# Changes to a minibinder against a SnoaL-like protein

The target is a SnoaL-like domain-containing protein from Terriglobia.

Target sequence: MLRWLLVLLCAPLLFAQGDEVRKLLMDSQEAWNRADLVAFSSYYDDSPDTTFIGREVTHGGPKEVLARYRRGYPTPEKMGTLTFSEIEVRPLGDGYALAHGKFALKRTAAGGSDSTGRFTLVLRRTPQGWRIIHDHSS

Starting binder sequence: MRPGESEEEREERERRERSRRYVRGDFIIVRAYLRDPSEESLRRAAAEMARFMSPEELREFLEALRRLLRAIRRDRQ

In silico complex, binder last:
Amino acid sequence: MLRWLLVLLCAPLLFAQGDEVRKLLMDSQEAWNRADLVAFSSYYDDSPDTTFIGREVTHGGPKEVLARYRRGYPTPEKMGTLTFSEIEVRPLGDGYALAHGKFALKRTAAGGSDSTGRFTLVLRRTPQGWRIIHDHSS
Amino acid sequence: MRPGESEEEREERERRERSRRYVRGDFIIVRAYLRDPSEESLRRAAAEMARFMSPEELREFLEALRRLLRAIRRDRQ
């Protein structure tokens, strides 16, 4: 009886966390699509251990992530239009969550043409909202 | 390459397969660490990952995860 009550009380919190992480992804998509790399990079946690793994490996927080994106996407044509899809969020407990899905960039030939990939994120809940502590994208 | 598969299709399939391994790996390691941060718990989690990752892929993945676990430990202090 008591164990079932604890499960019932925790379920609404788990759904709320999933919605919050999805909102983070949608807000970051919006920031990218208005060419606001500062806002986009601000969703990464500001810690020396925050890690972004793609074609390169970046260690550190918003400043390091921003510098990486400015090098890779110096123009609106290179940035294109970002869409996240197939988003799944799995709460891990203790204020951590795992999110994964697909990203797509729609771009003209001048910008390098369309590109797609997949992301796997570990996020931590902070007083300022959710923040990415580990990004494994391919 | 599978029969009838284009190069683009092969790249997408391989990307999906790699993504599934990384998702599973992140899930296994973080849950193990949150439940029990002992070396035995982490060794057992890594052994589970070895069942679906090559030795080379596992080595690279665990190096990346070392920083993730450090970030979690720093947060929980």
């Amino acid at each position: 009886m008591l164990r079932w009550l604890l499960v019932l009380l925790c379920a609404p919190l788990l759904f709320a966390q999933g919605d919050e992480v999805r909102k983070l992804l949608m807000d970051s998509q919006e920031a990218w699509n208005r060419a606001d790399l500062v806002a986009f990079s601000s969703y990464y946690d500001d810690s020396p251990d925050t890690t972004f793994i793609g074609r390169e490996v970046t260690h550190g927080g918003p400043k390091e992530v921003l510098a990486r994106y400015r090098r890779g996407y110096p123009t609106p044509e290179k940035m294109g239009t970002l869409t996240f899809s197939e988003i799944e969020v799995r709460p891990l407990g203790d204020g951590y969550a795992l999110a994964h899905g697909k990203f797509a960039l729609k771009r003209t030939a001048a910008g390098g043409s369309d590109s797609t990939g997949r992301f796997t994120l570990v996020l931590r809940r902070t007083p300022q909202g959710w923040r990415i502590i580990h990004d494994h994208s391919s | 390459m599978r029969p009838g598969e284009s190069e683009e299709e092969r790249e997408e399939r391989e990307r999906r397969e790699r993504s599934r391994r990384y998702v599973r790996g992140d899930f296994i390691i973080v849950r193990a660490y949150l439940r029990d941060p002992s070396e035995e718990s982490l060794r057992r989690a890594a052994a589970e990952m070895a069942r679906f990752m090559s030795p080379e892929e596992l080595r690279e993945f665990l190096e990346a995860l070392r920083r993730l676990l450090r970030a979690i430990r720093r947060d929980r202090q």

All structures and binding effects described here are computed predictions, not measurements.

## Trial 1: Arg18Ser/Arg67Lys

Arg18Ser/Arg67Lys is expected to reduce affinity, so the starting design remains the reference. On binder helix 3, Arg67 forms a salt bridge with target Asp49 and hydrogen bonds to target His59 and the Pro48 backbone. Lysine keeps only the packing against His59, suggesting that charge alone cannot replace the branched guanidinium group. Binder Arg18 only grazes the target, though its replacement may also contribute.

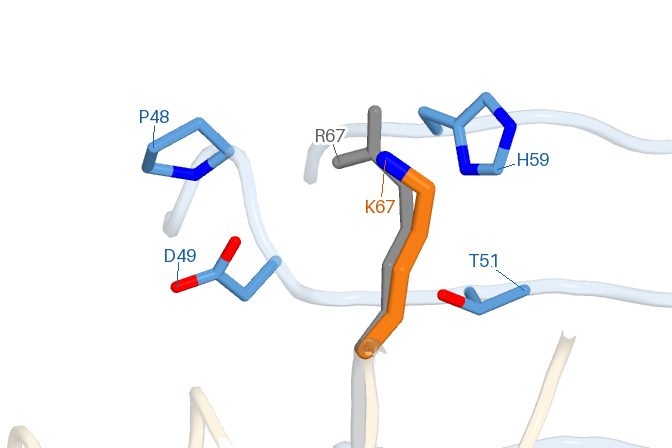
Arg67Lys, with the old side chain gray, the new one orange, and target Pro48, Asp49 and His59 blue. In every panel, a dashed line is a polar contact in that particular model; the text counts only contacts that most of the models share.

## Trial 2: Arg20Leu/Ala64Gly

The predicted effect of Arg20Leu/Ala64Gly is positive, and this variant becomes the reference. On binder helix 1, Leu20 brushes target His100, whereas arginine had no stable partner. Gly64, like the alanine before it, lies just within reach of target Ile53 and His134. These marginal contacts do not explain the gain.

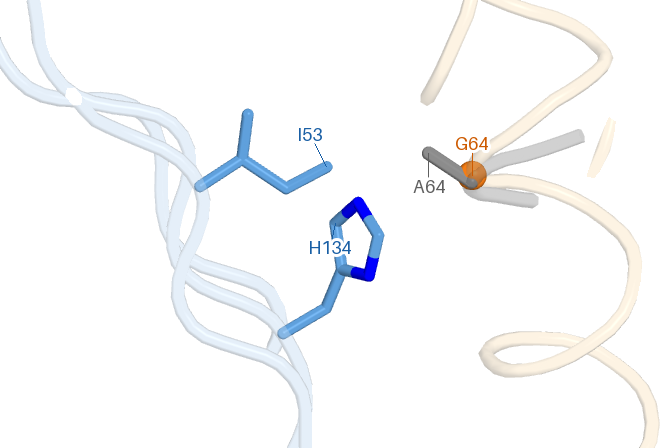
Ala64Gly beside target Ile53 and His134.

## Trial 3: Leu34Lys/Arg70Lys/Ala71Lys

Leu34Lys/Arg70Lys/Ala71Lys is expected to reduce affinity sharply, and yields no reliable bound structure. In the reference, binder Leu34 rests against target Asp94 and Tyr96, while binder Arg70 and Ala71 meet target Asp49, the arginine through a salt bridge. Lysines might seem suited to these aspartates, but two replace nonpolar side chains, and partly burying their charges may be costly.

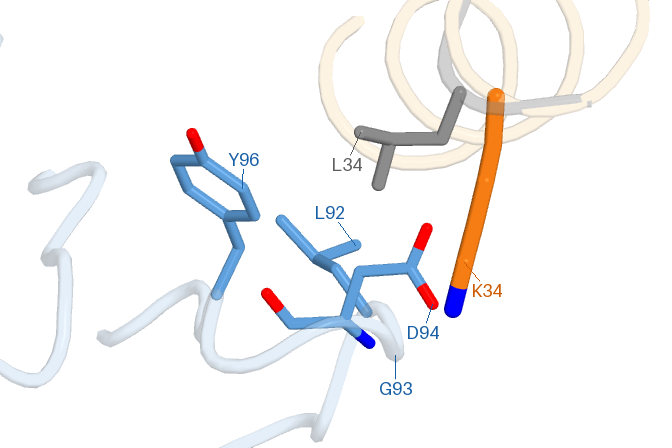
Leu34Lys overlaid on the reference pose, near target Leu92, Asp94 and Tyr96.

## Trial 4: Glu12Arg/Arg76Asn

For Glu12Arg/Arg76Asn, the predicted effect is strongly negative. The variant cannot be placed with confidence, but both original residues form salt bridges: binder Glu12 with target Arg118, and binder Arg76 with target Asp94. Reversing one charge and removing the other plausibly weakens two separate parts of the interface.

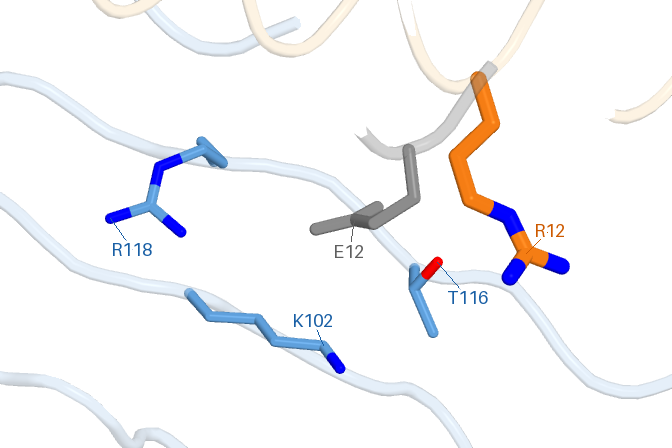
Glu12Arg near target Lys102, Thr116 and Arg118.

## Trial 5: Val30Ala/Ala71Ser

Val30Ala/Ala71Ser is expected to reduce affinity greatly, leaving the binding mode uncertain. Binder Val30 normally leans on target Leu92, and alanine would cover less of that hydrophobic side chain. Ser71 adds a hydroxyl where alanine meets target Asp49, and the two effects cannot be separated.

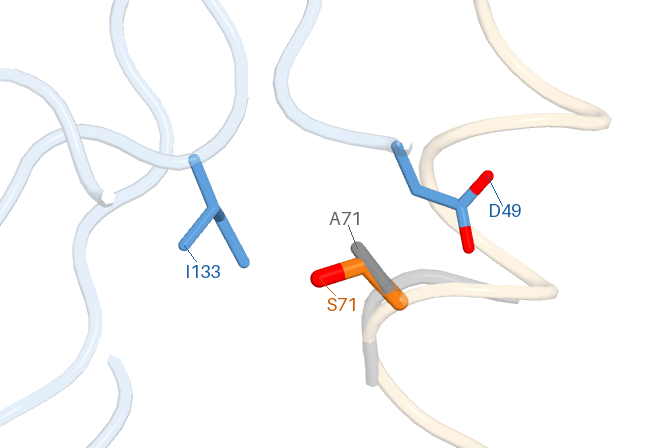
Ala71Ser with target Asp49 and Ile133.

## Trial 6: Glu12Arg/Arg74Phe

Glu12Arg/Arg74Phe has a large negative predicted effect, with no dependable model of the complex. Binder Arg74 lies against target Pro48 and pairs with the charge of target Asp49, a pairing phenylalanine cannot make. Arg12 could also be repelled by target Arg118, but neither trial containing it isolates that change.

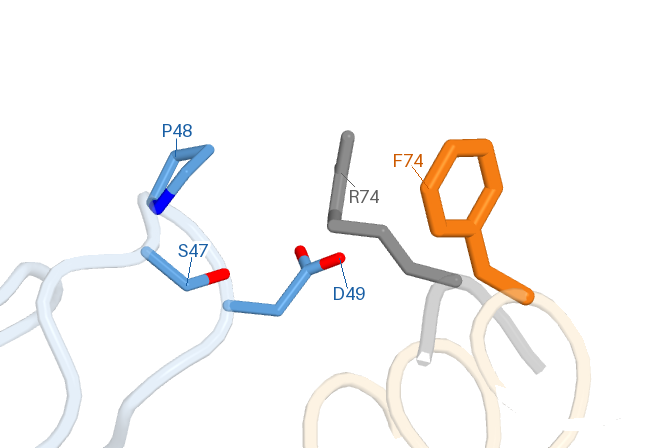
Arg74Phe beside target Ser47, Pro48 and Asp49.

## Trial 7: Leu68Phe/Ile72Phe

Introducing Leu68Phe/Ile72Phe is expected to reduce affinity severely. In the reference, binder Leu68 nestles against Val122, Ile133 and His134 on the target's strands, and binder Ile72 meets target Tyr96. Both replacements remain hydrophobic, so the trouble may be the size and shape of the rings, although there is no trustworthy bound structure to confirm this.

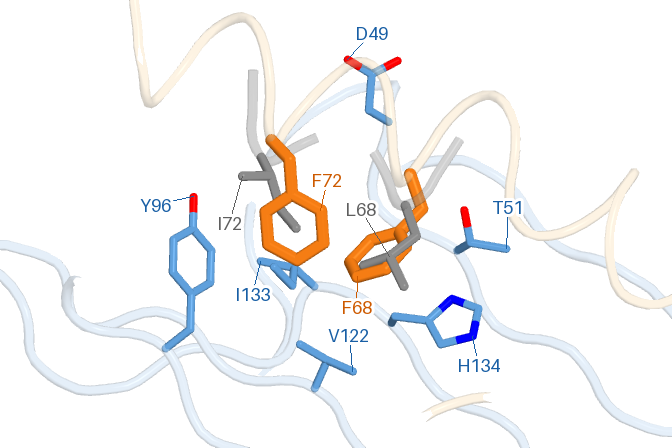
Leu68Phe/Ile72Phe among target Tyr96, Val122, Ile133 and His134.

## Trial 8: Asp26Gln/Ala71Asn/Asp75Glu

Asp26Gln/Ala71Asn/Asp75Glu is expected to enhance affinity, and all three changes enter the reference. Binder Asp26 holds a carboxylate against hydrophobic target Val122, whereas neutral Gln26 hydrogen bonds to target His134. Binder Tyr22 and Leu65 also gain contacts with that histidine.

On helix 3, Asn71 touches the target only lightly, and Glu75 keeps the salt bridge to target Arg124 while losing a hydrogen bond to target Tyr96. Binder Glu12 and Arg67 lose their salt bridges. A better fit around His134 may outweigh these losses, but no single change can take the credit.

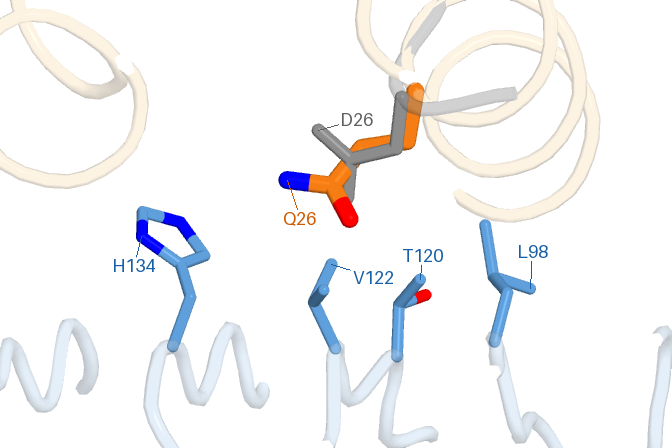
Asp26Gln with target Leu98, Thr120, Val122 and His134.

## Trial 9: Gln26Thr/Leu68Asn/Ile72Tyr

The predicted effect of Gln26Thr/Leu68Asn/Ile72Tyr is strongly negative, and the binder's placement becomes unclear. Threonine may be too short to retain glutamine's hydrogen bond to target His134. Asn68 would bring a polar amide to target Val122 and Ile133, and Tyr72 could crowd target Tyr96.

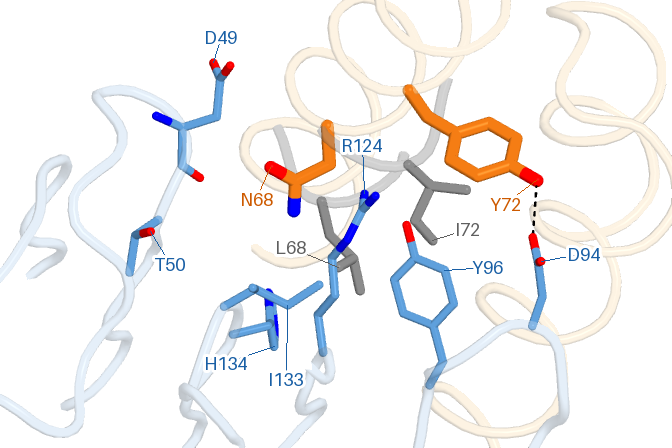
Leu68Asn/Ile72Tyr near target Tyr96, Arg124, Ile133 and His134.

## Trial 10: Arg31Leu/Arg76Trp

Arg31Leu/Arg76Trp is expected to reduce affinity by a wide margin. No convincing complex emerges, but the changes replace binder Arg31, which lies against target Leu92, and remove the salt bridge to target Asp94. Together with trial 4, this suggests that binder Arg76 matters, though both trials carry a second change.

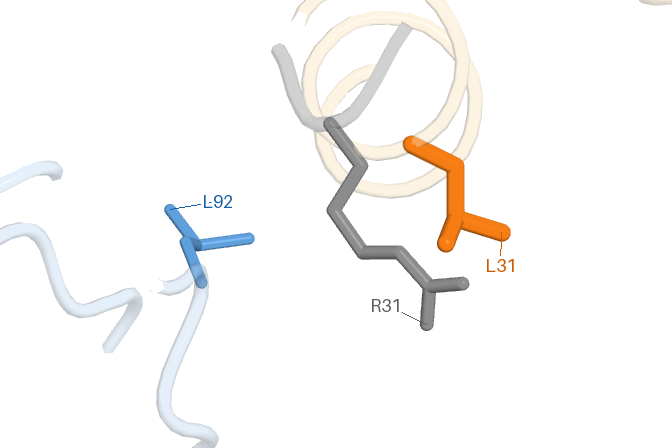
Arg31Leu overlaid on the reference pose, beside target Leu92.

## Trial 11: Glu12Ile/Asn71Leu

With Glu12Ile/Asn71Leu, predicted affinity is essentially unchanged, and the reference stands. Ile12 gives up a faint contact with target Arg118, Leu71 settles against target Asp49, and binder Arg31 loses its contact with target Leu92. Neither Glu12 nor Asn71 appears essential in this background.

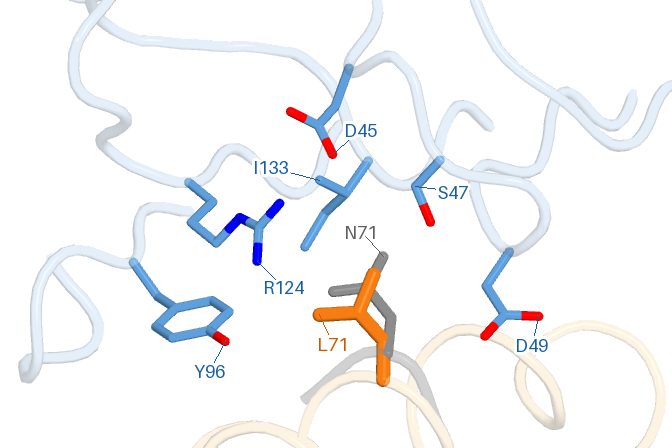
Asn71Leu among target Asp45, Asp49, Arg124 and Ile133.

## Trial 12: Tyr22Val/Phe27Arg

The predicted effect of Tyr22Val/Phe27Arg is roughly neutral, so neither change is kept. Val22 retains the packing against target Thr120 and His136 without tyrosine's hydrogen bond to target His134. Arg27, like phenylalanine, lies along target Arg90 and Leu92, though it brings two positive charges together. A restored salt bridge between binder Glu12 and target Arg118 may compensate.

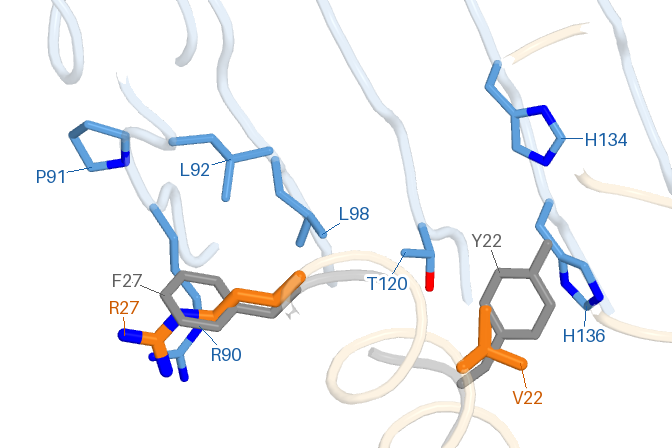
Tyr22Val/Phe27Arg with target Arg90, Leu92, Thr120 and His136.

## Trial 13: Tyr22Val/Ile72Pro

Tyr22Val/Ile72Pro is expected to reduce affinity drastically, and the bound arrangement is unresolved. Since Val22 is tolerated in trial 12, proline is the likelier cause. It lacks the backbone NH needed for helical hydrogen bonding, so it could distort binder helix 3 as well as forfeit isoleucine's contact with target Tyr96.

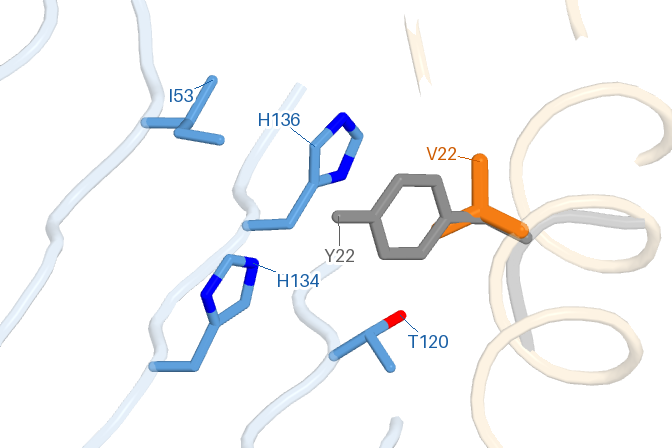
Tyr22Val overlaid on the reference pose, near target Thr120, His134 and His136.

## Trial 14: Arg31Met/Glu75Arg

For Arg31Met/Glu75Arg, the predicted effect is strongly negative, with no reliable placement on the target. Binder Glu75 pairs with target Arg124, so arginine would probably turn attraction into repulsion. Methionine should be chemically compatible with target Leu92, but a cost from losing binder Arg31 remains possible, as in trial 10.

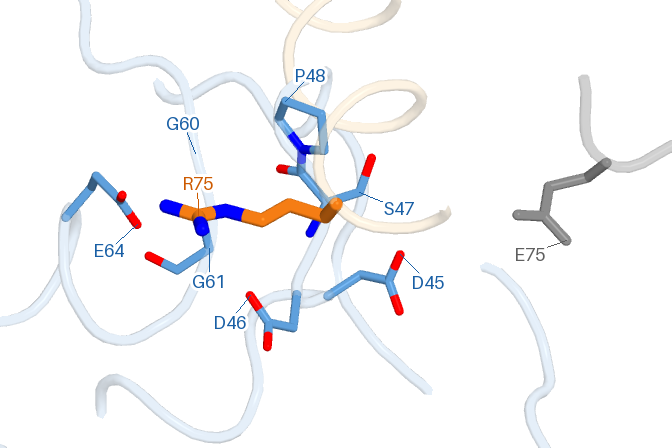
Glu75Arg overlaid on the reference pose, with target Asp45, Asp46, Ser47 and Glu64.

## Trial 15: Glu12Tyr/Tyr22His/Val23Phe

Glu12Tyr/Tyr22His/Val23Phe leaves predicted affinity about the same and is not carried forward. Phe23 keeps valine's contacts with target His100 and Thr120 and extends to target Glu88, Arg90, Leu98 and Ala99. Tyr12 meets target Lys102 and hydrogen bonds to target Arg118, while His22 retains only target His136 as a partner. The added contacts bring no net predicted gain, for reasons the structure leaves unclear.

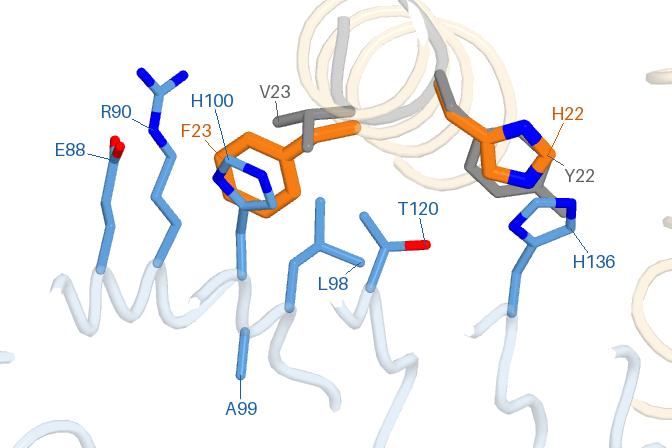
Tyr22His/Val23Phe with target Arg90, Leu98, His100, Thr120 and His136.

## Trial 16: Arg15Tyr/Arg16Tyr/Leu68Ser

Arg15Tyr/Arg16Tyr/Leu68Ser is expected to reduce affinity sharply. Tyr15 trades a hydrogen bond to target Thr116 for bonds to the target backbone at Arg118 and Ser138, while Tyr16 loses the salt bridge to target Glu86. Ser68 hydrogen bonds to target His134 and the Ile133 backbone but gives up leucine's packing against Val122 and Ile133. The new polar contacts apparently cannot repay these losses, perhaps because they must displace bonds to water.

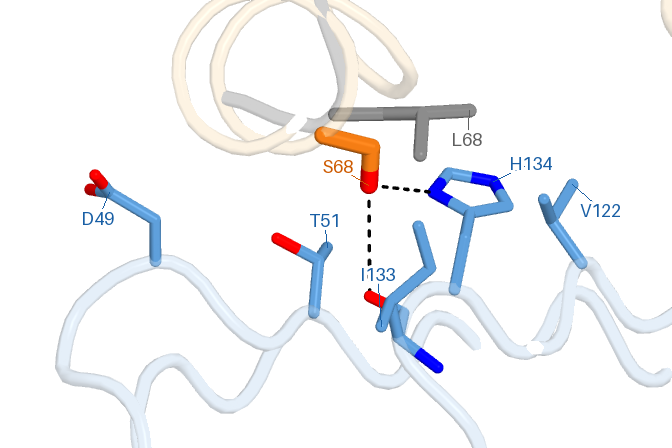
Leu68Ser beside target Val122, Ile133 and His134.

## Trial 17: Glu12Leu/Gln26Tyr

The predicted effect of Glu12Leu/Gln26Tyr is positive, making this the new reference. Tyr26 preserves the hydrogen bond to target His134 and adds packing against target Leu98, Thr120, His134 and His136. Binder Tyr22 and Leu65 give up their contacts with His134. Leu12 has no stable target partner, so tyrosine is the more plausible source of the gain, although it is not tested alone.

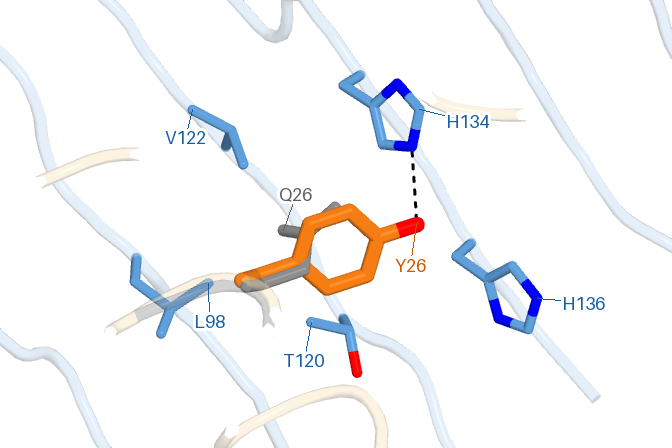
Gln26Tyr among target Leu98, Thr120, His134 and His136.

## The resulting design and what the target favors

The best design comes from trial 17 and carries Glu12Leu/Arg20Leu/Asp26Tyr/Ala64Gly/Ala71Asn/Asp75Glu. Together, these changes are expected to enhance affinity greatly over the start, and the interface is modelled with confidence.

Final binder sequence: MRPGESEEERELRERRERSLRYVRGYFIIVRAYLRDPSEESLRRAAAEMARFMSPEELREFLEGLRRLLRNIRRERQ

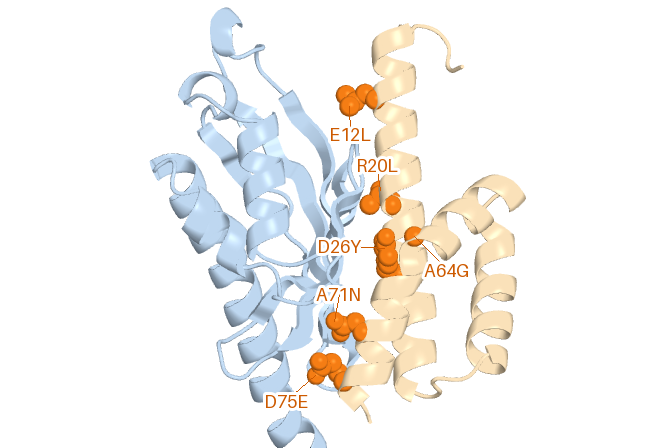
The final complex, with the target pale blue, the binder pale orange and side chains that differ from the start as orange spheres.

The predictions favor a largely hydrophobic core laid across the target's strands. Binder position 26 does best with a neutral aromatic side chain that can also hydrogen bond to target His134. Leu68 and Ile72 appear to need their aliphatic shape, since every variant replacing either has much lower predicted affinity, although always alongside other changes. Val30 and Leu34 extend this core over target Leu92 and Tyr96.

Around the core, the predictions favor complementary charge: binder Arg67, Arg70 and Arg74 at the target's Asp49 loop, Arg76 facing target Asp94, and an acid at position 75 facing target Arg124. Binder positions 12, 22, 23, 27 and 71 accept some substitutions with little predicted effect. The changes to avoid are those that shrink the hydrophobic contacts, put bulky or polar groups at positions 68 and 72, introduce proline into helix 3, or remove or reverse the charges facing target Asp49, Asp94 and Arg124.